Q: The site on this target, pyridoxamine 5'-phosphate oxidase from a Chloroflexota bacterium, mixes acidic, basic and nonpolar side chains, many of them on loops. How does a 90-residue minibinder complement such a varied surface?

The target sequence: MNIPEPERPHMPDSFGFSIEDYPFEPMSWQWVTEQLQTARNYWVATTRPSGRPHSVPVWGVWVDDAFHFATDPKGVTARNLIENPESVVNLESGDEVVILEGRFELHDSTPAIQVAFNAKYDMPWGEDETIPVFTLRVKKALAWTEANFPSNATRWRF

The starting binder: MTDFEKWAYMLGPDEILVDPEEQEEDAKKYSEAQRAVAAEIDRKYDEFMAKLNKLVREGASEEEKMKLLRKYMKIQSALTYKFAEVHAQK

Predicted complex (target, then binder):
């Protein structure tokens, strides 16, 4: 995955401050990937057929520059993502923020995905136990910390 | 958590987050083919749960519950792709 140049996100002056007063001090992509690798829970936002939102925490892994998770098609999340693959995935923290926007693709788990799940969650996932996974193809990422906002608010567009 | 519990947590359906009435409204947006596959998904899940509940009542081992789950996972996999396939055809 080629990592694009970090950019300052759109930040209009109308929020009681001028962005011109804050130097751009971007977050690194390495910081983002470290957060994604260490997080244990991920919030996945989907759109119900009615257009109403749905949000659920899942277990997942960051592997090969993509986010992967699995869920039973009896559930709402799998059906929503099959109907409309557009999604946002965010980490738990509002103080150290990572937000990923993109489209999910459905495919069989790979050995790399299985190994990552085993290592993170201590799961007995054997080599021959492929299951469907949803993989987020990231179109845009946002990151910042509360402590240094807005100077370090950073956008990547893939 | 036991191995079974980890798998159940990871894969478990999130039905409890959306009331059945709301799920029915959402299903009206599905094609007839999608509704048919969704009904099969529901039926296979219910069959799995019935077998699992029986194993639990009988004091079945962790290994027996995992064996049942792995069998269900193959069914779940096939139906996930079938649901996606009928969506792509609409």
């Amino acid at each position: 995955m080629n990592i694009p140049e970090p950019e300052r996100p759109h930040m209009p002056d109308s929020f009681g401050f001028s962005i011109e007063d804050y130097p751009f001090e971007p977050m690194s992509w390495q910081w983002v990937t470290e957060q994604l690798q260490t997080a244990r829970n991920y919030w996945v936002a989907t759109t119900r057929p009615s257009g109403r939102p749905h949000s659920v925490p899942v277990w997942g892994v960051w592997v090969d520059d993509a986010f992967h998770f699995a869920t039973d098609p009896k559930g709402v999340t799998a059906r929503n993502l099959i109907e409309n693959p557009e999604s946002v995935v965010n980490l738990e923290s509002g103080d150290e923020v990572v937000i990923l926007e993109g489209r999910f693709e459905l495919h069989d788990s790979t050995p790399a995905i299985q190994v990552a799940f085993n290592a993170k969650y201590d799961m007995p996932w054997g080599e021959d136990e492929t299951i469907p996974v949803f993989t987020l193809r990231v179109k845009k990422a946002l990151a910042w910390t509360e402590a240094n906002f807005p100077s370090n608010a950073t956008r990547w567009r893939f | 958590m036991t191995d079974f519990e980890k798998w159940a947590y990871m894969l478990g359906p999130d039905e409890i987050l959306v009331d059945p009435e709301e799920q029915e409204e959402d299903a009206k947006k599905y094609s007839e083919a999608q509704r048919a596959v969704a009904a099969e998904i529901d039926r296979k899940y219910d069959e799995f749960m019935a077998k699992l509940n029986k194993l639990v009542r009988e004091g079945a081992s962790e290994e027996e519950k995992m064996k049942l789950l792995r069998k269900y996972m193959k069914i779940q996999s096939a139906l996930t792709y079938k649901f996606a396939e009928v969506h792509a055809q609409k």

A: It has to balance charge pairing and nonpolar packing against the cost of taking polar groups out of water. All structures and outcomes here are computed, not measured.

Q: What happens with binder Ile41 to Val, in helix 4?

A: Predicted binding is unchanged. Valine is one carbon smaller but still rests against target Pro73 and Lys74, so that carbon seems dispensable. The start remains the best design so far.

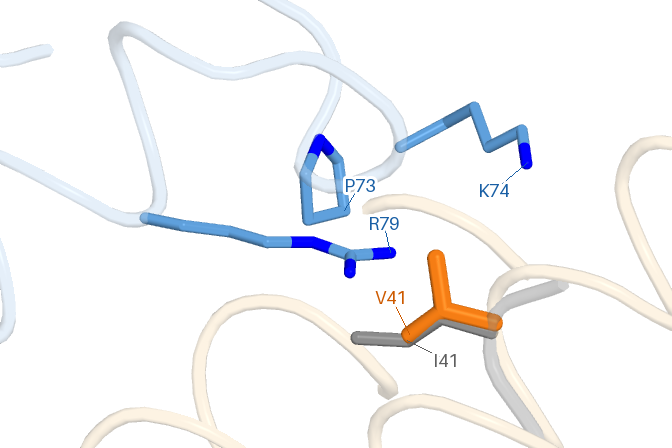
Ile41 to Val near target Pro73, Lys74 and Arg79, with the old side chain gray, the new one orange and target residues blue. Each close-up shows one of several predicted models, with close polar atoms joined by dashes; the discussion ignores those that don't recur across predictions.

Q: And Tyr45 to Leu, in the same helix?

A: This variant is a far poorer predicted binder, so tyrosine stays. Both residues touch target Lys74, though an aromatic face may support the long lysine chain better. Elsewhere, binder Asp26 loses its salt bridge to target Arg48, and binder Tyr72 its packing against target Asp72.

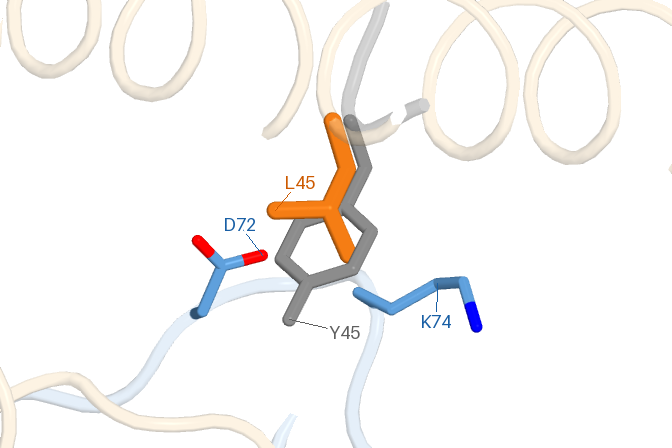
Tyr45 to Leu, with target Asp72 and Lys74.

Q: What about Glu15 to Val, in helix 2?

A: Predicted binding is stronger. Glutamate forms a salt bridge with target Lys74, whereas valine lies against both that lysine and target Asp72. Removing a negative charge near an aspartate may outweigh the lost pairing. Binder Gln23 also gains a hydrogen bond to the lysine's backbone. Val15 is carried forward.

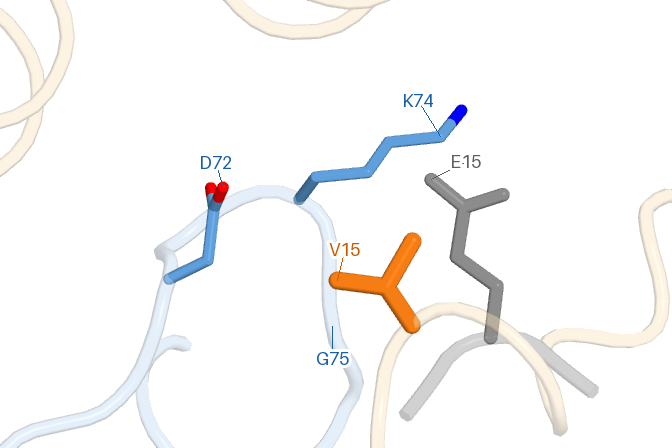
Glu15 to Val beside target Asp72, Lys74 and Gly75.

Q: How does Thr80 to Ser, in helix 5, compare with that design?

A: The predicted effect is neutral. Threonine touches target Pro73, Leu106 and Pro132, while serine, lacking the methyl group, reaches only Pro73. The lost contacts apparently count for little, and Thr80 remains.

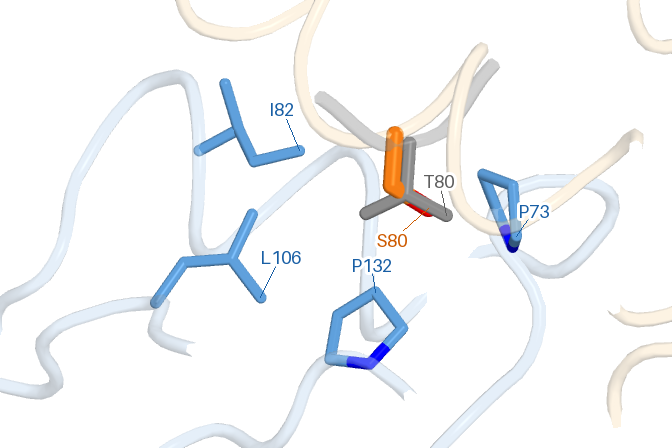
Thr80 to Ser among target Pro73, Ile82, Leu106 and Pro132.

Q: Farther along that helix, what does His87 to Thr do?

A: It gives a better predicted binder, and Thr87 joins Val15. Histidine hydrogen-bonds to target Glu83 and the backbone of target Ile82. Threonine sits against both residues without those bonds. A compact side chain may fit more easily, but the contacts alone don't explain the gain.

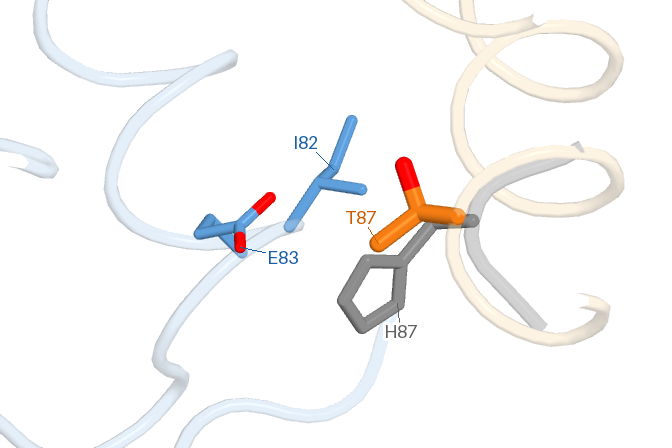
His87 to Thr, with target Ile82 and Glu83.

Q: And Arg70 to Asn, also in helix 5?

A: Predicted binding is about the same. Arginine pairs with target Glu129 and hydrogen-bonds to the backbone of target Pro124, while asparagine makes no lasting contact. Competition from water may leave those bonds with little net value. Arg70 stays.

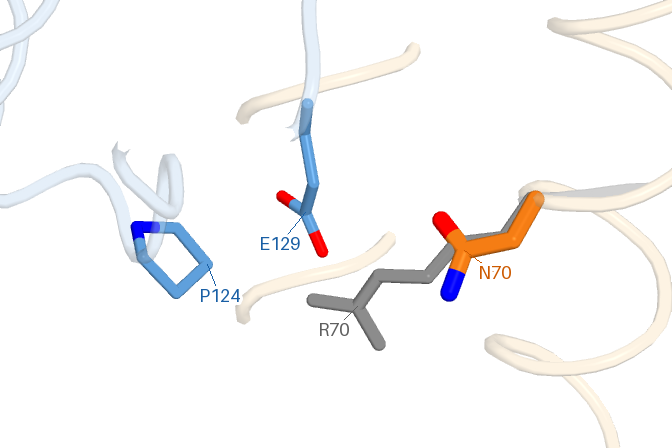
Arg70 to Asn near target Pro124 and Glu129.

Q: What comes of Gln76 to Ser, in that same helix?

A: Predicted binding is improved. Serine keeps the hydrogen bond to target Asp72 and the contact with target Pro73, giving up only glutamine's packing against the aspartate. A shorter chain plausibly makes the bond with less loss of freedom. The best design so far now carries Val15, Ser76 and Thr87.

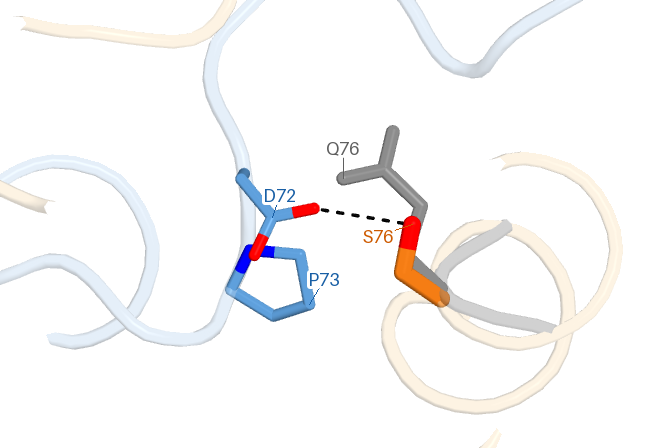
Gln76 to Ser beside target Asp72 and Pro73.

Q: Back in helix 2, what about Val15 to Phe?

A: Predicted binding holds level, so valine is retained. The ring keeps valine's contacts with target Asp72 and Lys74 and adds target Gly75. Since both residues fare alike, shedding glutamate's charge probably matters more here than size.

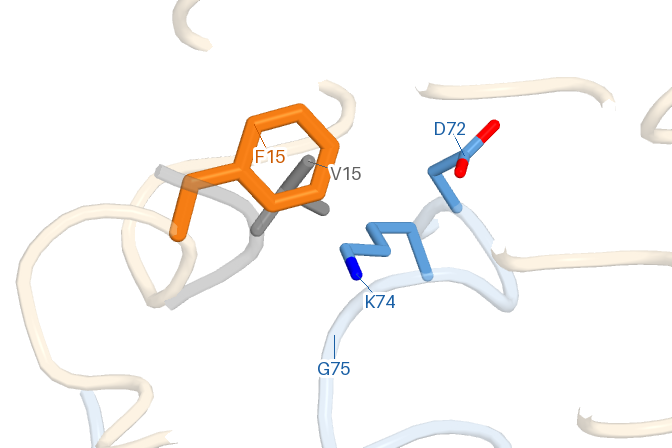
Val15 to Phe, with target Asp72, Lys74 and Gly75.

Q: How does Gln34 to Arg fare, in helix 4?

A: The predicted effect is negative, and Gln34 stays. A hydrogen bond to target Glu83 becomes a salt bridge, which may not repay the cost of desolvating and ordering arginine. Among other shifts, binder Pro13 loses contact with target Val56.

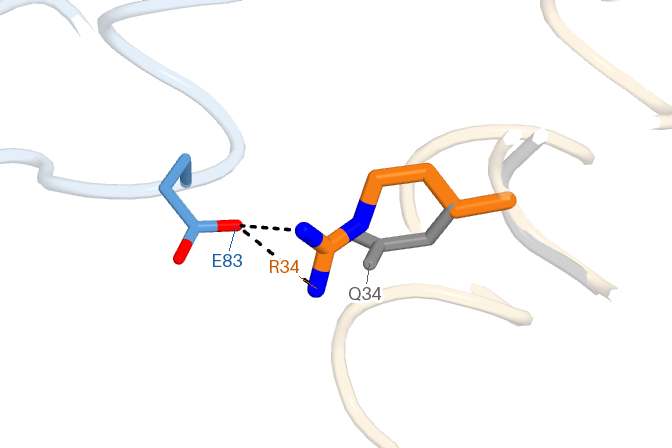
Gln34 to Arg beside target Glu83.

Q: And Ser77 to Thr, in helix 5?

A: This variant is an equivalent predicted binder. Either side chain meets target Pro132, and the added methyl finds no new partner. Serine is kept.

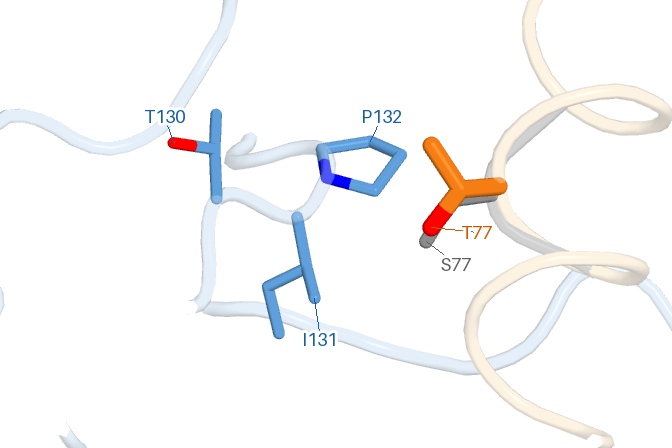
Ser77 to Thr near target Thr130, Ile131 and Pro132.

Q: What does Glu22 to Asp do in helix 3?

A: It leaves predicted binding unchanged. The shorter acid still forms salt bridges with target Arg48 and Arg52, whose flexible chains can presumably adjust to either length. Glu22 remains.

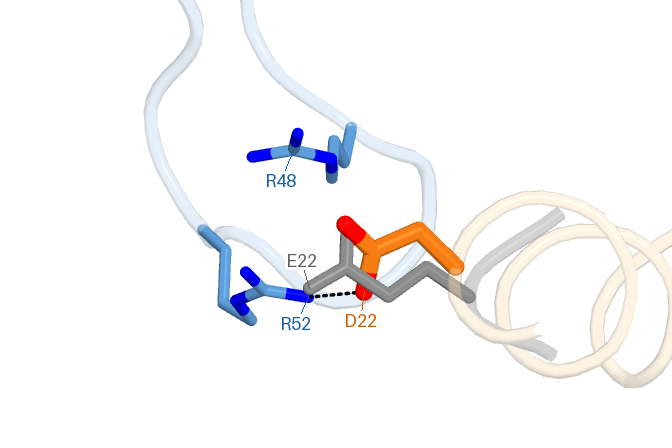
Glu22 to Asp, with target Arg48 and Arg52.

Q: What about Gly12 to Ser, in the loop before helix 2?

A: The predicted effect is neutral. Glycine only grazes target Thr71, and serine has no consistent partner. Contacts elsewhere come and go, perhaps offsetting each other, and the edit is not adopted.

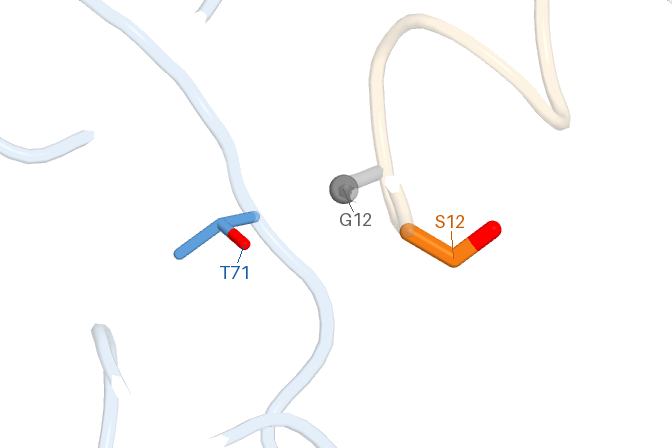
Gly12 to Ser near target Thr71.

Q: And Lys90 to Asn, at the binder's C-terminus?

A: Predicted binding is essentially unchanged. The salt bridge to target Glu83 disappears with nothing in its place, suggesting that a charge pair at a chain end adds little here. Lys90 stays.

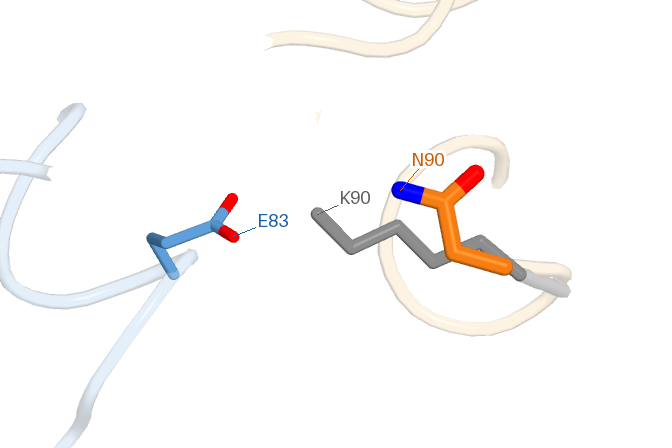
Lys90 to Asn, with target Glu83.

Q: Returning to helix 4, what happens with Ile41 to Gln?

A: Predicted binding is weaker, so isoleucine remains. Glutamine still touches target Pro73 and adds a hydrogen bond to target Arg79, but loses contact with target Lys74. Given that valine is tolerated, this position seems to need nonpolar packing across both the proline and the lysine.

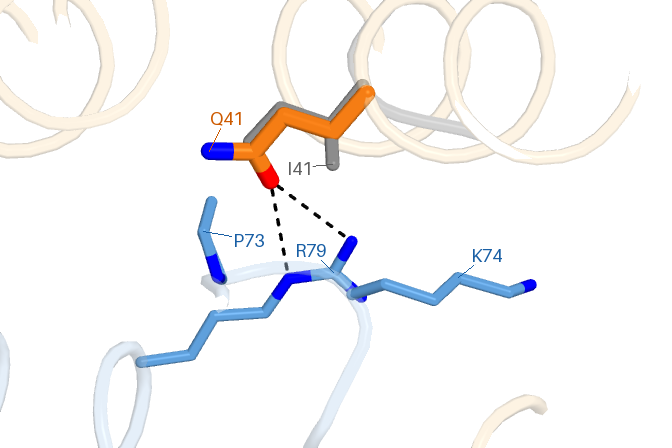
Ile41 to Gln among target Pro73, Lys74 and Arg79.

Q: How about Lys6 to Phe, in helix 1?

A: Predicted binding is reduced. Lysine lies along target Trp59 and Met123 while engaging target Asp122 through a salt bridge and a backbone hydrogen bond. Phenylalanine touches target Trp59, Tyr121 and Asp122, but its ring can make neither bond, which likely explains the drop. Lys6 is kept.

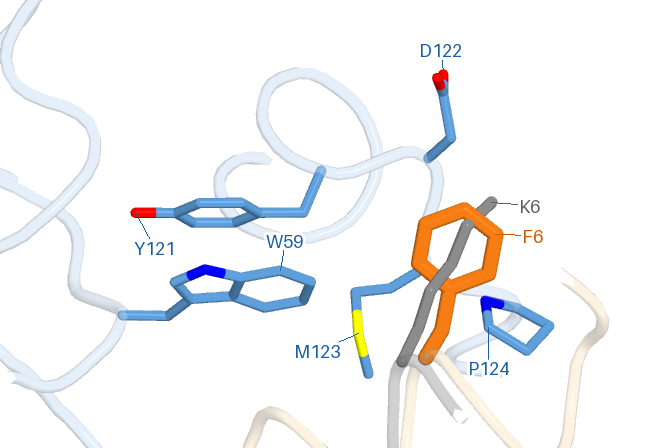
Lys6 to Phe, with target Trp59, Tyr121, Asp122, Met123 and Pro124.

Q: And Lys29 to Phe, in helix 3?

A: It makes a comparable predicted binder, and Lys29 stays. This lysine only leans on target Pro49, so it has no salt bridge with the target to lose. The ring preserves that contact and adds target Ser50, without evident benefit.

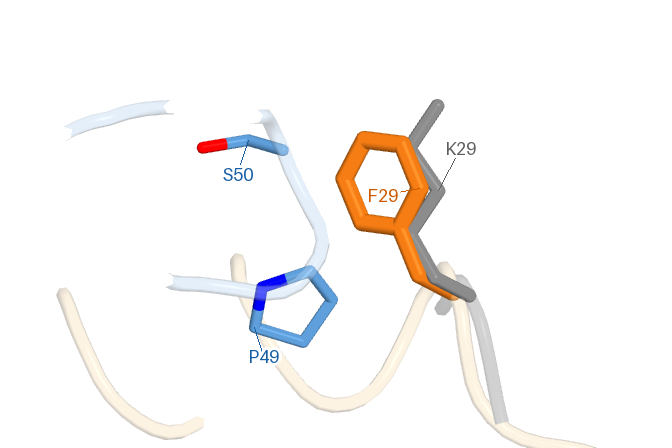
Lys29 to Phe beside target Pro49 and Ser50.

Q: Which design is best overall?

A: The one combining Glu15 to Val, Gln76 to Ser and His87 to Thr. It is a far better predicted binder than the start, and its interface is modelled with confidence.

Its sequence: MTDFEKWAYMLGPDVILVDPEEQEEDAKKYSEAQRAVAAEIDRKYDEFMAKLNKLVREGASEEEKMKLLRKYMKISSALTYKFAEVTAQK

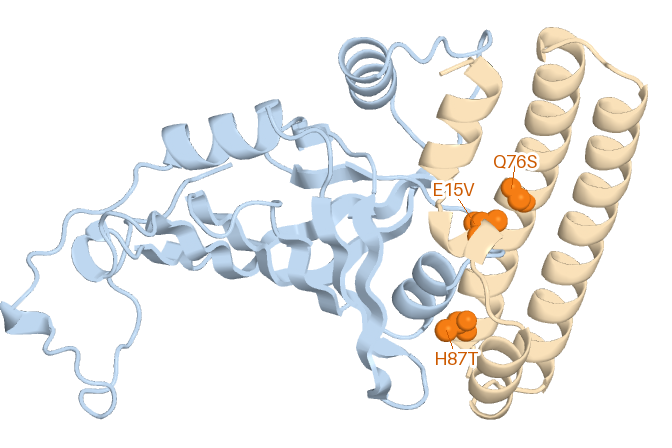
The whole final complex, with the target pale blue, the binder pale orange and side chains that differ from the start as orange spheres.

Q: So what does this target want from a binder?

A: The predictions favor close packing around the target loop from Asp72 to Lys74. On the binder, that means nonpolar side chains at 15 and 41, tyrosine rather than leucine at 45, and a small hydrogen-bonding residue at 76. Beside target Ile82 and Glu83, they favor compact threonine at binder position 87 and neutral glutamine at 34. Opposite target Asp122, they favor lysine at 6.

Binder positions 12, 22, 29, 70, 77, 80 and 90 each tolerate the edit tried. The choices to avoid, by these predictions, are leucine at 45 above all, then an acid at 15, glutamine at 41, arginine at 34 and phenylalanine at 6. A salt bridge or hydrogen bond does not by itself improve predicted binding, and its value appears to depend on how the whole side chain fits its surroundings.